Reviewing a minibinder against a Paenibacillus MarR-type protein

The site on this HTH marR-type domain-containing protein from Paenibacillus posed a problem of mixed chemistry. Its helices displayed aliphatic and aromatic side chains among charged and polar groups, so a binder had to cover greasy surface without stranding those groups away from water. The starting design was a 63-residue minibinder with two helices joined by a loop. Every structure here was computed, and every gain, loss or lack of change was an estimate rather than a measurement.

Target sequence: MSTISDNSKETVIEATTVSSLWKSLMELNRQVKQMIQLMSIESGISYSSVCLIFKLEHVPSLKMNDIAGFLSITVGAATSLVDKLESQGWIERIRSLEDRRIINVRLTEQGIRQLTEIREQFTARGEHIFTAIPQEQLANMERELGKINSIMNHYNQI

Starting binder sequence: MKFFSEEEEKEFEQDLDDLEIYSDIFSGPKSSKSKRRFFSILLKYNRLLLKLITQLNKEEEEE

Each mutant was made from the template, meaning the best design up to that point. Mutated residues always belong to the binder, and the partners named for them belong to the target.

The first mutant was D24S/S34K/L49M. D24 had bonded to the target's H58 and R119 while lying near E57, S34 had touched F130 and Q135, and L49 had rested on W22 and L25. The modelled interface improved, and this mutant became the template. S24 kept hydrogen bonds to H58 and R119, K34 bonded to the backbone of F130, T131 and I133, and M49 also reached L21. Relief of repulsion from E57, new backbone bonds and fuller packing could each have contributed.

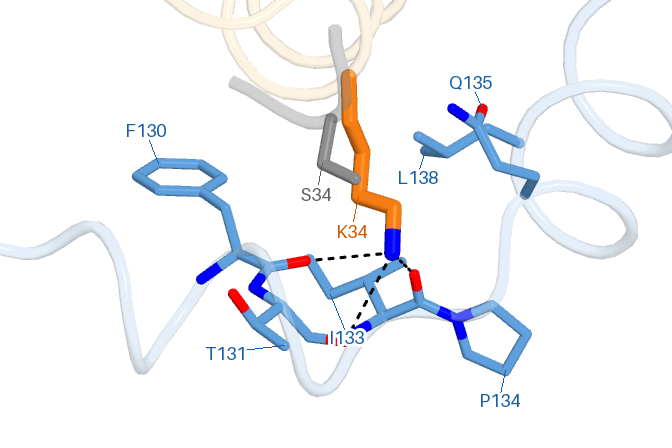
Binder S34K, with the old side chain gray and the new one orange, beside target F130, T131, I133 and Q135 in blue. Dashes in these pictures mark polar contacts in a single prediction; the text counts only contacts that most of the models share.

In F12W/Q14Y/F38V/I41W, F12 had covered the target's W22, L25 and M26, Q14 had bonded to S72, F38 had sat among V32, F130, I133 and L138, and I41 had met L138, M141 and E142. The modelled interface deteriorated sharply. W12 lost L25, Y14 merely leaned on S72, W41 shifted toward L145, and V38 retained only F130. Valine probably underfilled a hydrophobic pocket, although the added bulk elsewhere may also have hurt.

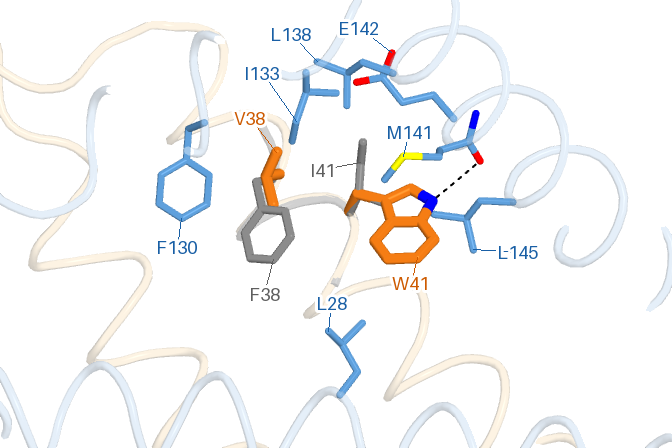
Binder I41W and F38V with target F130, I133, L138, M141, E142 and L145.

K35E/F39D/Y45Q/L52I altered the second helix. K35 had formed a salt bridge with the target's E127, F39 had touched V32 and F130, Y45 had spanned L25, M141 and L145, and L52 had met M152. A large deterioration of the modelled interface followed. E35 faced the like charge of E127, D39 had no lasting partner, Q45 held only L25, and I52 moved to W22. Repulsion and lost aromatic packing were both plausible causes.

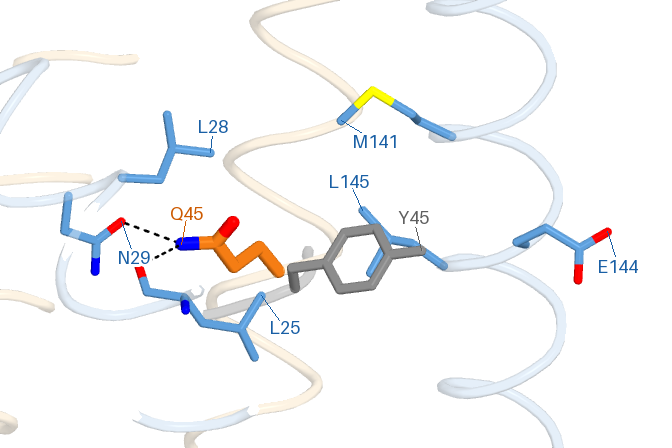
Binder Y45Q among target L25, L28, M141 and L145.

F3Q/S27N/L42V/L56Q replaced residues that had lain against the target's A15 (F3), L28 (L42) and V18 (L56), along with S27, which had grazed R119. The modelled interface deteriorated. Q3 and N27 made only glancing contacts, Q56 let go of V18, and V42 still reached L28. Thinner hydrophobic cover may have been responsible, as may valine's poorer fit in a helix.

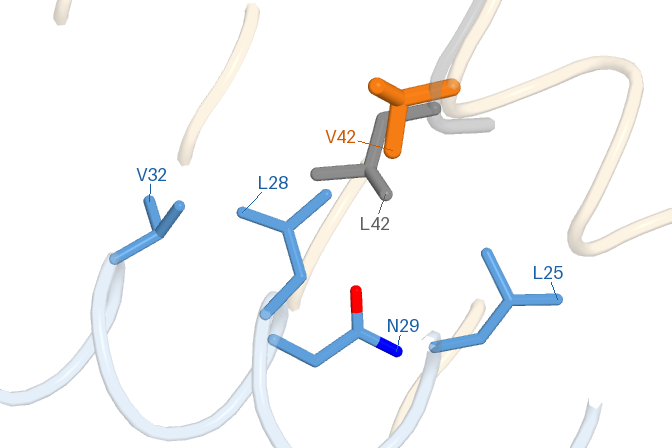
Binder L42V near target L25, L28, N29 and V32.

F3H/F4K/Y22K/L42V again shortened the side chain facing the target's L28. In the opening loop, F3 had touched A15 and F4 had touched V18 and W22, while Y22 in the first helix had lain among V32, K33, I36 and Y47. Here the modelled interface deteriorated greatly. H3 and K4 disengaged, whereas K22 and V42 kept the old partners. Lysine probably replaced the ring poorly beside the positive K33, though its effect was not isolated.

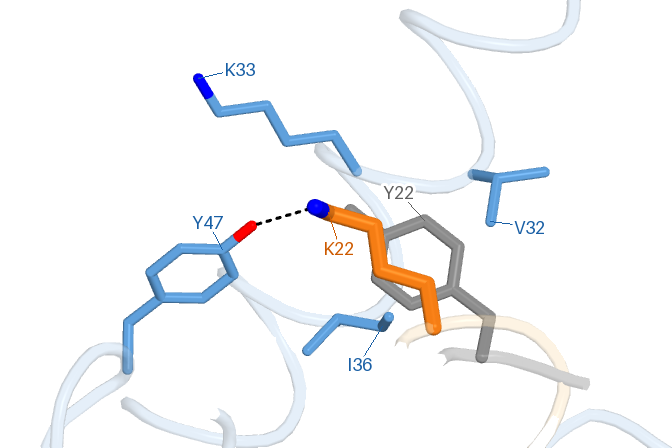
Binder Y22K with target V32, K33, I36 and Y47.

Before F4K/K35M/L52I/I53L, F4 and I53 had both touched the target's W22, K35 had paired with E127, and L52 had met M152. The modelled interface was essentially unchanged. K4 detached, I52 only brushed M152, and L53 stayed on W22, while M35 lay along T123, G126, E127 and F130. Either the F4 contacts and the salt bridge mattered little, or methionine's packing offset their loss.

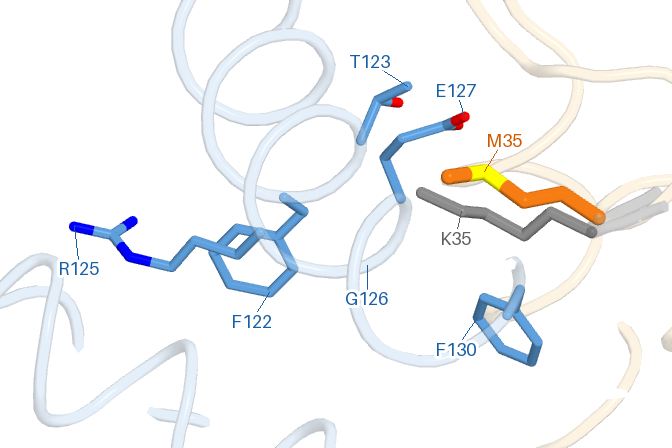
Binder K35M beside target T123, G126, E127 and F130.

F3Y/K35Q/L48A/Q55E changed the binder's contacts with the target's A15 (F3), E127 (K35), and L145 and I148 (L48). Q55 had lacked a regular partner. The modelled interface held level. Q35 hydrogen-bonded to E127 and the T123 backbone, and E55 reached M152, but Y3 and A48 made little or no contact. Position 35 again appeared not to need a positive charge.

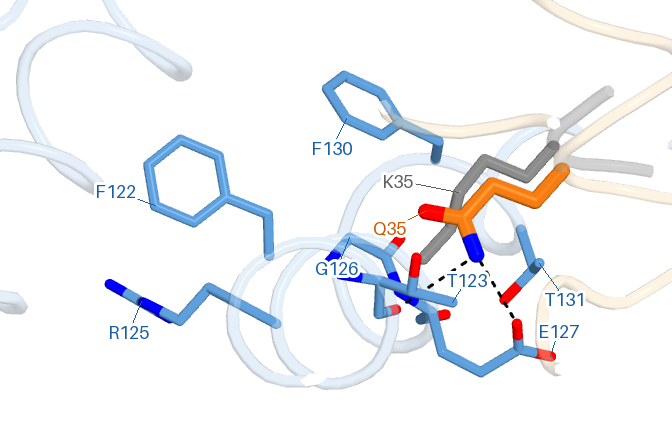
Binder K35Q with target T123, G126, E127 and F130.

In F12M/K35M/R37K/I41L, F12 had covered the target's W22, L25 and M26, K35 and R37 had formed salt bridges with E127 and E142 respectively, and I41 had touched L138, M141 and E142. This combination improved the modelled interface and became the template. M12 kept W22 and M26, M35 lay across G126, E127 and F130, K37 preserved its salt bridge, and L41 kept the same neighbours. Better side-chain fit was a possible reason, but the contacts showed no clear gain, and K35M had earlier been part of a neutral mutant.

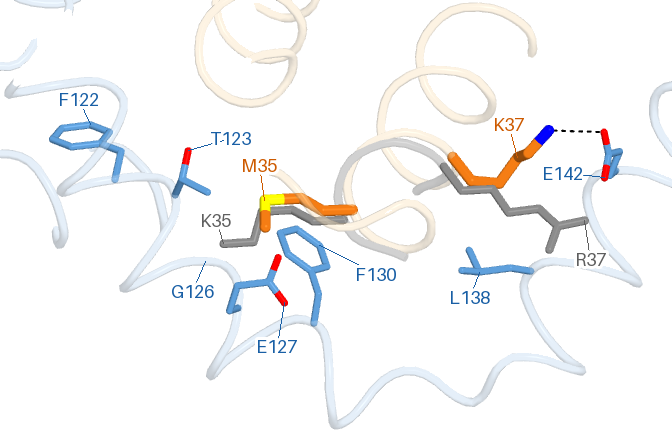
Binder K35M and R37K with target G126, E127, F130 and E142.

E8Q/D18E/K51E came next. E8 had rested on the target's W22, D18 had scarcely reached K33 and Y47, and K51 had touched M152. No appreciable change in the modelled interface resulted. Q8 stayed on W22, the longer E18 formed a salt bridge with K33 and a hydrogen bond with Y47, and E51 loosened from M152. The new polar bonds may have only repaid the cost of shedding water.

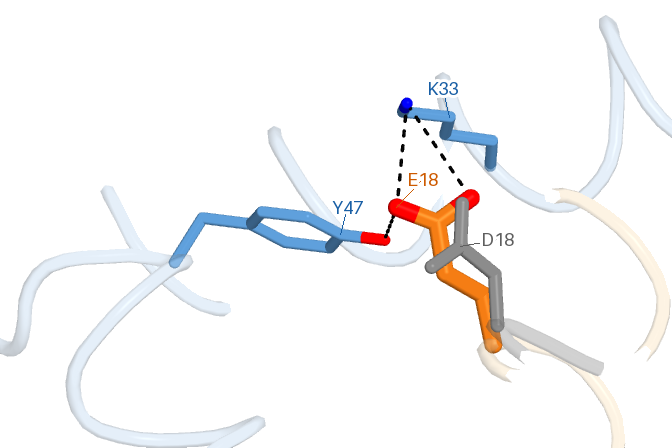
Binder D18E facing target K33 and Y47.

In L19V/K30L/M35D/F39A, L19 had skimmed the target's N29 and V32, K30 had paired with E120, and M35 and F39 had shared F130, with F39 also on V32. The modelled interface deteriorated severely. V19 remained peripheral, L30 gave up the salt bridge, D35 turned to T131, and A39 lost contact. Uncovering F130 and placing an acid near E127 were the likeliest causes, as in the mutant containing K35E/F39D.

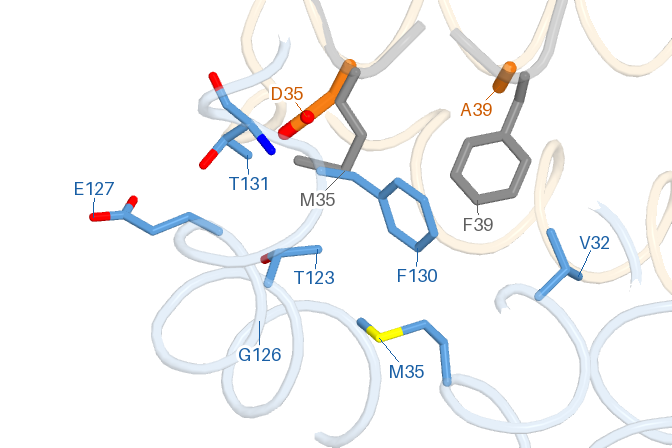
Binder M35D and F39A with target V32, E127, F130 and T131.

Y22R/G28D/M35S/Y45M involved both tyrosines at the interface. Y22 had touched the target's V32, K33, I36 and Y47, and Y45 had bonded to the backbone of M141 and L145. G28 had grazed R119, and M35 had covered G126, E127 and F130. The result was a deterioration of the modelled interface. R22 lost V32 and brought its charge near K33, while M45 kept its packing without the hydrogen bonds. These costs perhaps outweighed D28's new contacts around T123 and S35's bond to E127.

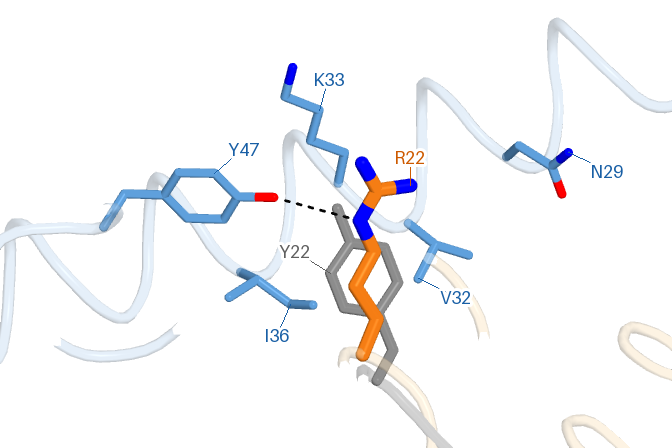
Binder Y22R among target V32, K33, I36 and Y47.

For E8Q/L19A/I21V/M49F, the former target partners were W22 for E8, N29 and V32 loosely for L19, C51 and F70 for I21, and L21, W22 and L25 for M49. The modelled interface stayed much as it was. A19 withdrew and V21 lost F70, but Q8 and F49 preserved the old contacts. The patch facing position 49 seemed roomy enough for a ring.

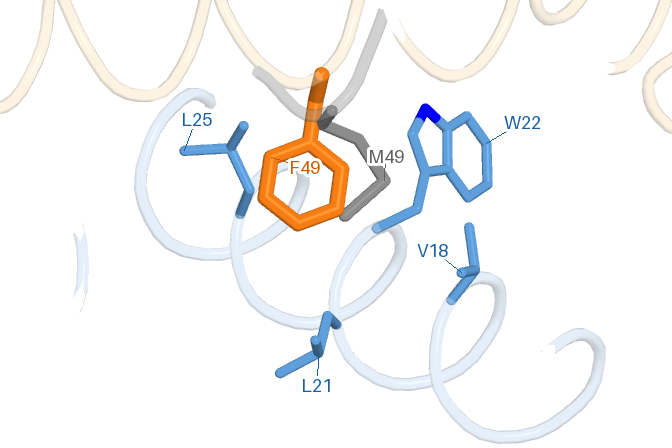
Binder M49F against target V18, L21, W22 and L25.

In E8Q/L48A/Q55I, E8 had touched the target's W22, L48 had met I148, and Q55 had brushed M152. The mutations made little difference to the modelled interface. Q8 remained in place, A48 made only faint contacts, and I55 settled on M152 and Y155. The binder's Y45 also slipped from M141 and L145, so those contacts were apparently either dispensable or balanced by the new packing.

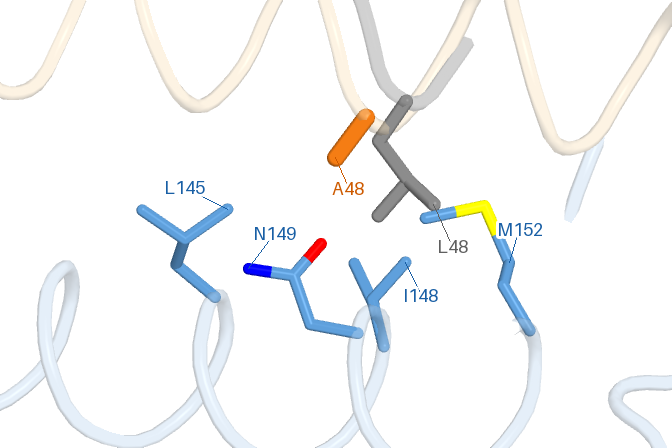
Binder L48A near target L145, I148, N149 and M152.

E8Q/D15I/D18E/M49L included D15, which had hydrogen-bonded to the target's N29. E8 and M49 had shared W22, and D18 had hovered near K33. Again the modelled interface was about the same. I15 lay against M26 and N29, E18 paired with K33, and Q8 and L49 kept the existing partners. The bond from position 15 thus seemed replaceable, at least in this combination.

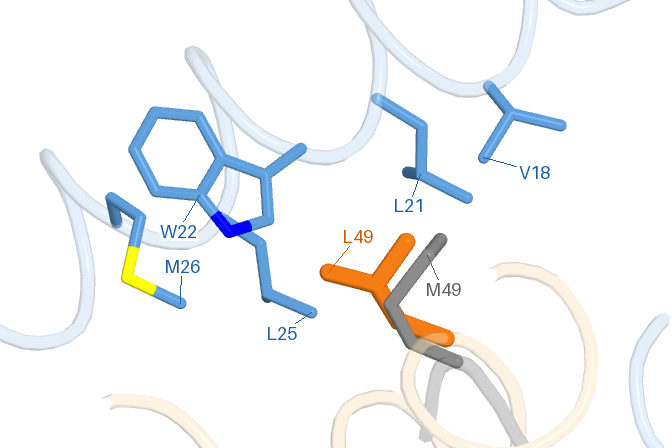
Binder M49L with target L21, W22 and L25.

In D15P/K34E/L48E/L56K, D15 had bonded to the target's N29 and K34 to the I133 backbone, while L48 and L56 had covered I148 and V18 respectively. The modelled interface deteriorated markedly. P15 lost its contact, E34 and K56 hardly reached the target, and E48 shifted to L145. Proline may have disturbed the first helix, glutamate could not donate lysine's hydrogen bond, and the charges replacing the leucines probably suited their greasy surroundings poorly.

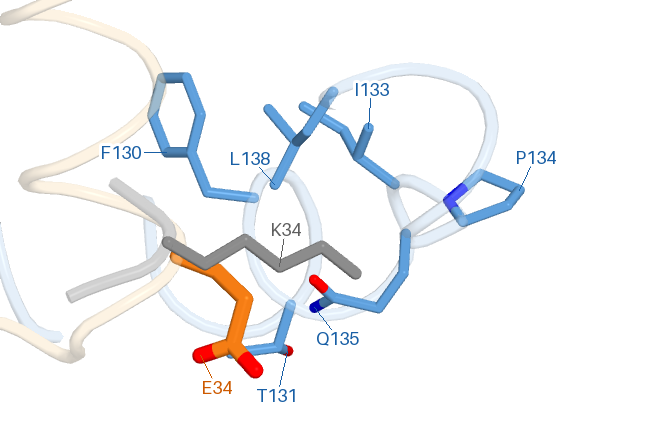
Binder K34E beside target F130, I133, Q135 and L138.

Q14Y/S32N/N46E/M49K altered residues that had bonded to the target's F70 backbone (Q14), E127 (S32) and N29 (N46), together with M49, which had covered L21, W22 and L25. The deterioration in the modelled interface was large. Y14 found no stable partner, N32 switched to T131, E46 kept N29 but left L25, and K49 held only W22. Because leucine, methionine and phenylalanine had all served at position 49, charge on this hydrophobic patch was a likely contributor.

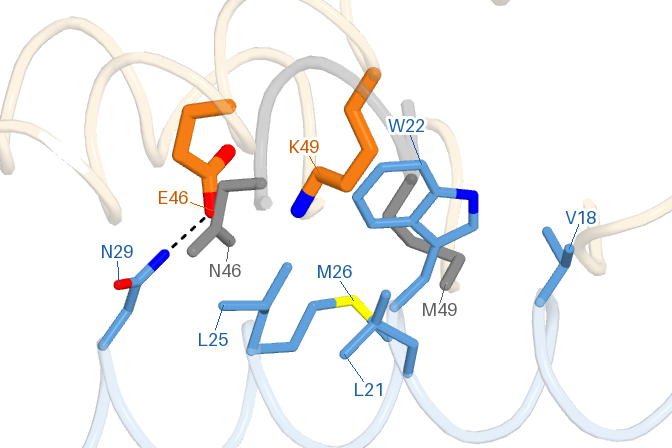
Binder M49K and N46E with target L21, W22, L25 and N29.

Before Q14H/L19S/F26L/F38L, Q14 had bonded to the target's F70 backbone and L19 had grazed N29 and V32. F26 had nestled among I36, M39, F122 and T123, and F38 among V32, F130, I133 and L138. The modelled interface deteriorated steeply. H14 lost the bond, S19 fell out of contact, L26 lost T123, and the binder's L38 traded V32 for M141. Leucine perhaps filled these pockets less well than phenylalanine, although the lost hydrogen bond could also have mattered.

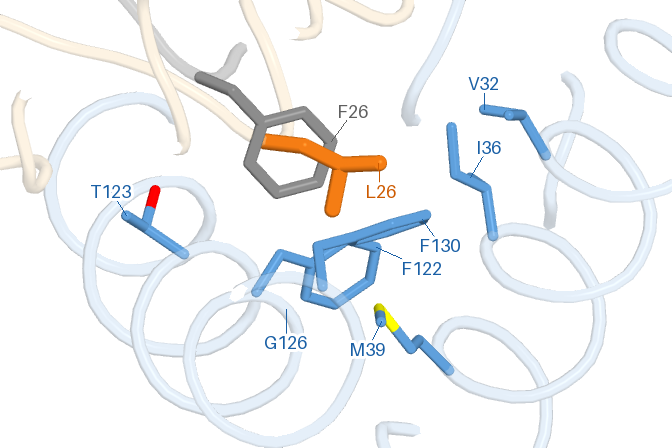
Binder F26L among target I36, M39, F122 and T123.

E8Q/K44G/L52I changed residues resting on the target's W22, L145 and M152, in that order. This left the modelled interface roughly unchanged. Q8 kept W22, G44 nearly lost L145, and I52 touched both V18 and M152. The binder's L48 picked up L145, possibly compensating for the missing lysine.

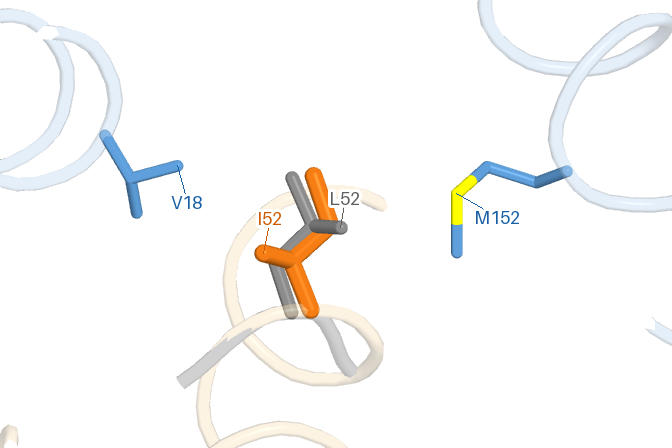
Binder L52I with target V18 and M152.

In E11Q/D15P/L52I, E11 had leaned on the target's M26, D15 had bonded to N29, and L52 had met M152. The modelled interface deteriorated. Q11 made only light contact, P15 touched M26 and N29 without a hydrogen bond, and I52 moved to V18. Since D15I and L52I had each appeared in neutral mutants, strain from proline in the helix was the likeliest explanation, though E11Q could not be excluded.

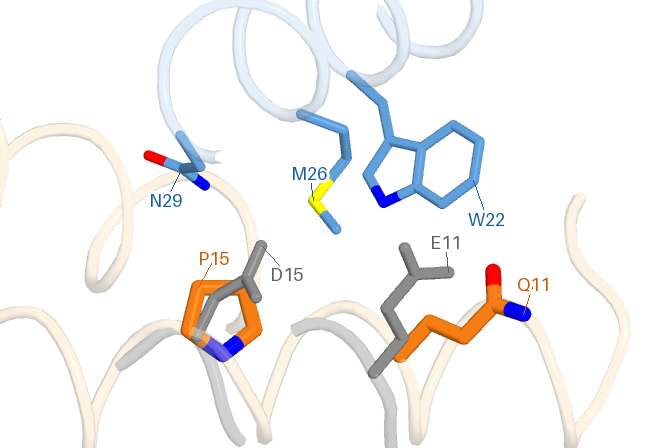
Binder D15P and E11Q near target W22, M26 and N29.

The best design overall was the template carrying F12M/D24S/S34K/K35M/R37K/I41L/L49M. Its modelled interface improved on that of the starting design and was predicted with confidence.

Final binder sequence: MKFFSEEEEKEMEQDLDDLEIYSSIFSGPKSSKKMRKFFSLLLKYNRLMLKLITQLNKEEEEE

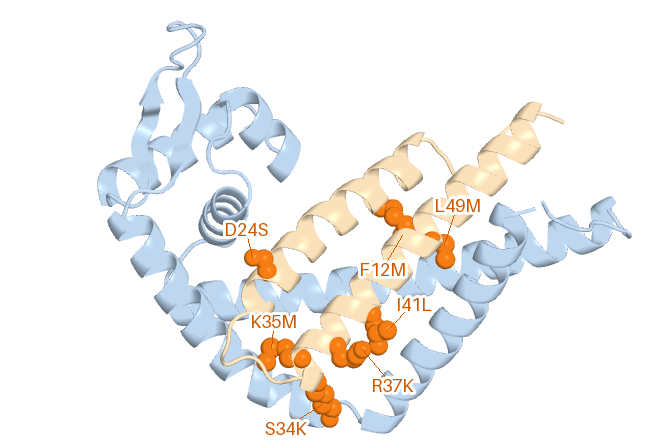
The whole final complex, with the target pale blue, the binder pale orange and the side chains that differ from the start shown as orange spheres.

The predictions favored a binder with an aromatic core. Its Y22 lay against the target's V32, K33, I36 and Y47, its F26 against I36, M39 and F122, its F38 and F39 around V32 and F130, and its Y45 across L25, M141 and L145. Every mutant that replaced one of these rings deteriorated, although each carried other mutations too. With the same caveat, the predictions favored keeping the binder's L42 on the target's L28 and its Q14 within hydrogen-bonding reach of F70 or S72.

Around that core, they favored a hydrophobic side chain at binder position 49, facing the target's W22 and L25. The improved designs had serine at 24 near the acidic E57 and lysine at 34 to bond with the target backbone. Binder position 35 accepted methionine, lysine or glutamine, and the best design combined methionine there and at 12 with leucine at 41 and a lysine at 37 paired with the target's E142. Extra contacts from binder positions 18 and 55 brought no evident gain. The changes to avoid, as far as these combined mutations showed, were acids at binder positions 34, 35 and 39, positive charge at 22 beside the target's K33, charge against the target's L21, W22 and L25, and proline within the binder's first helix.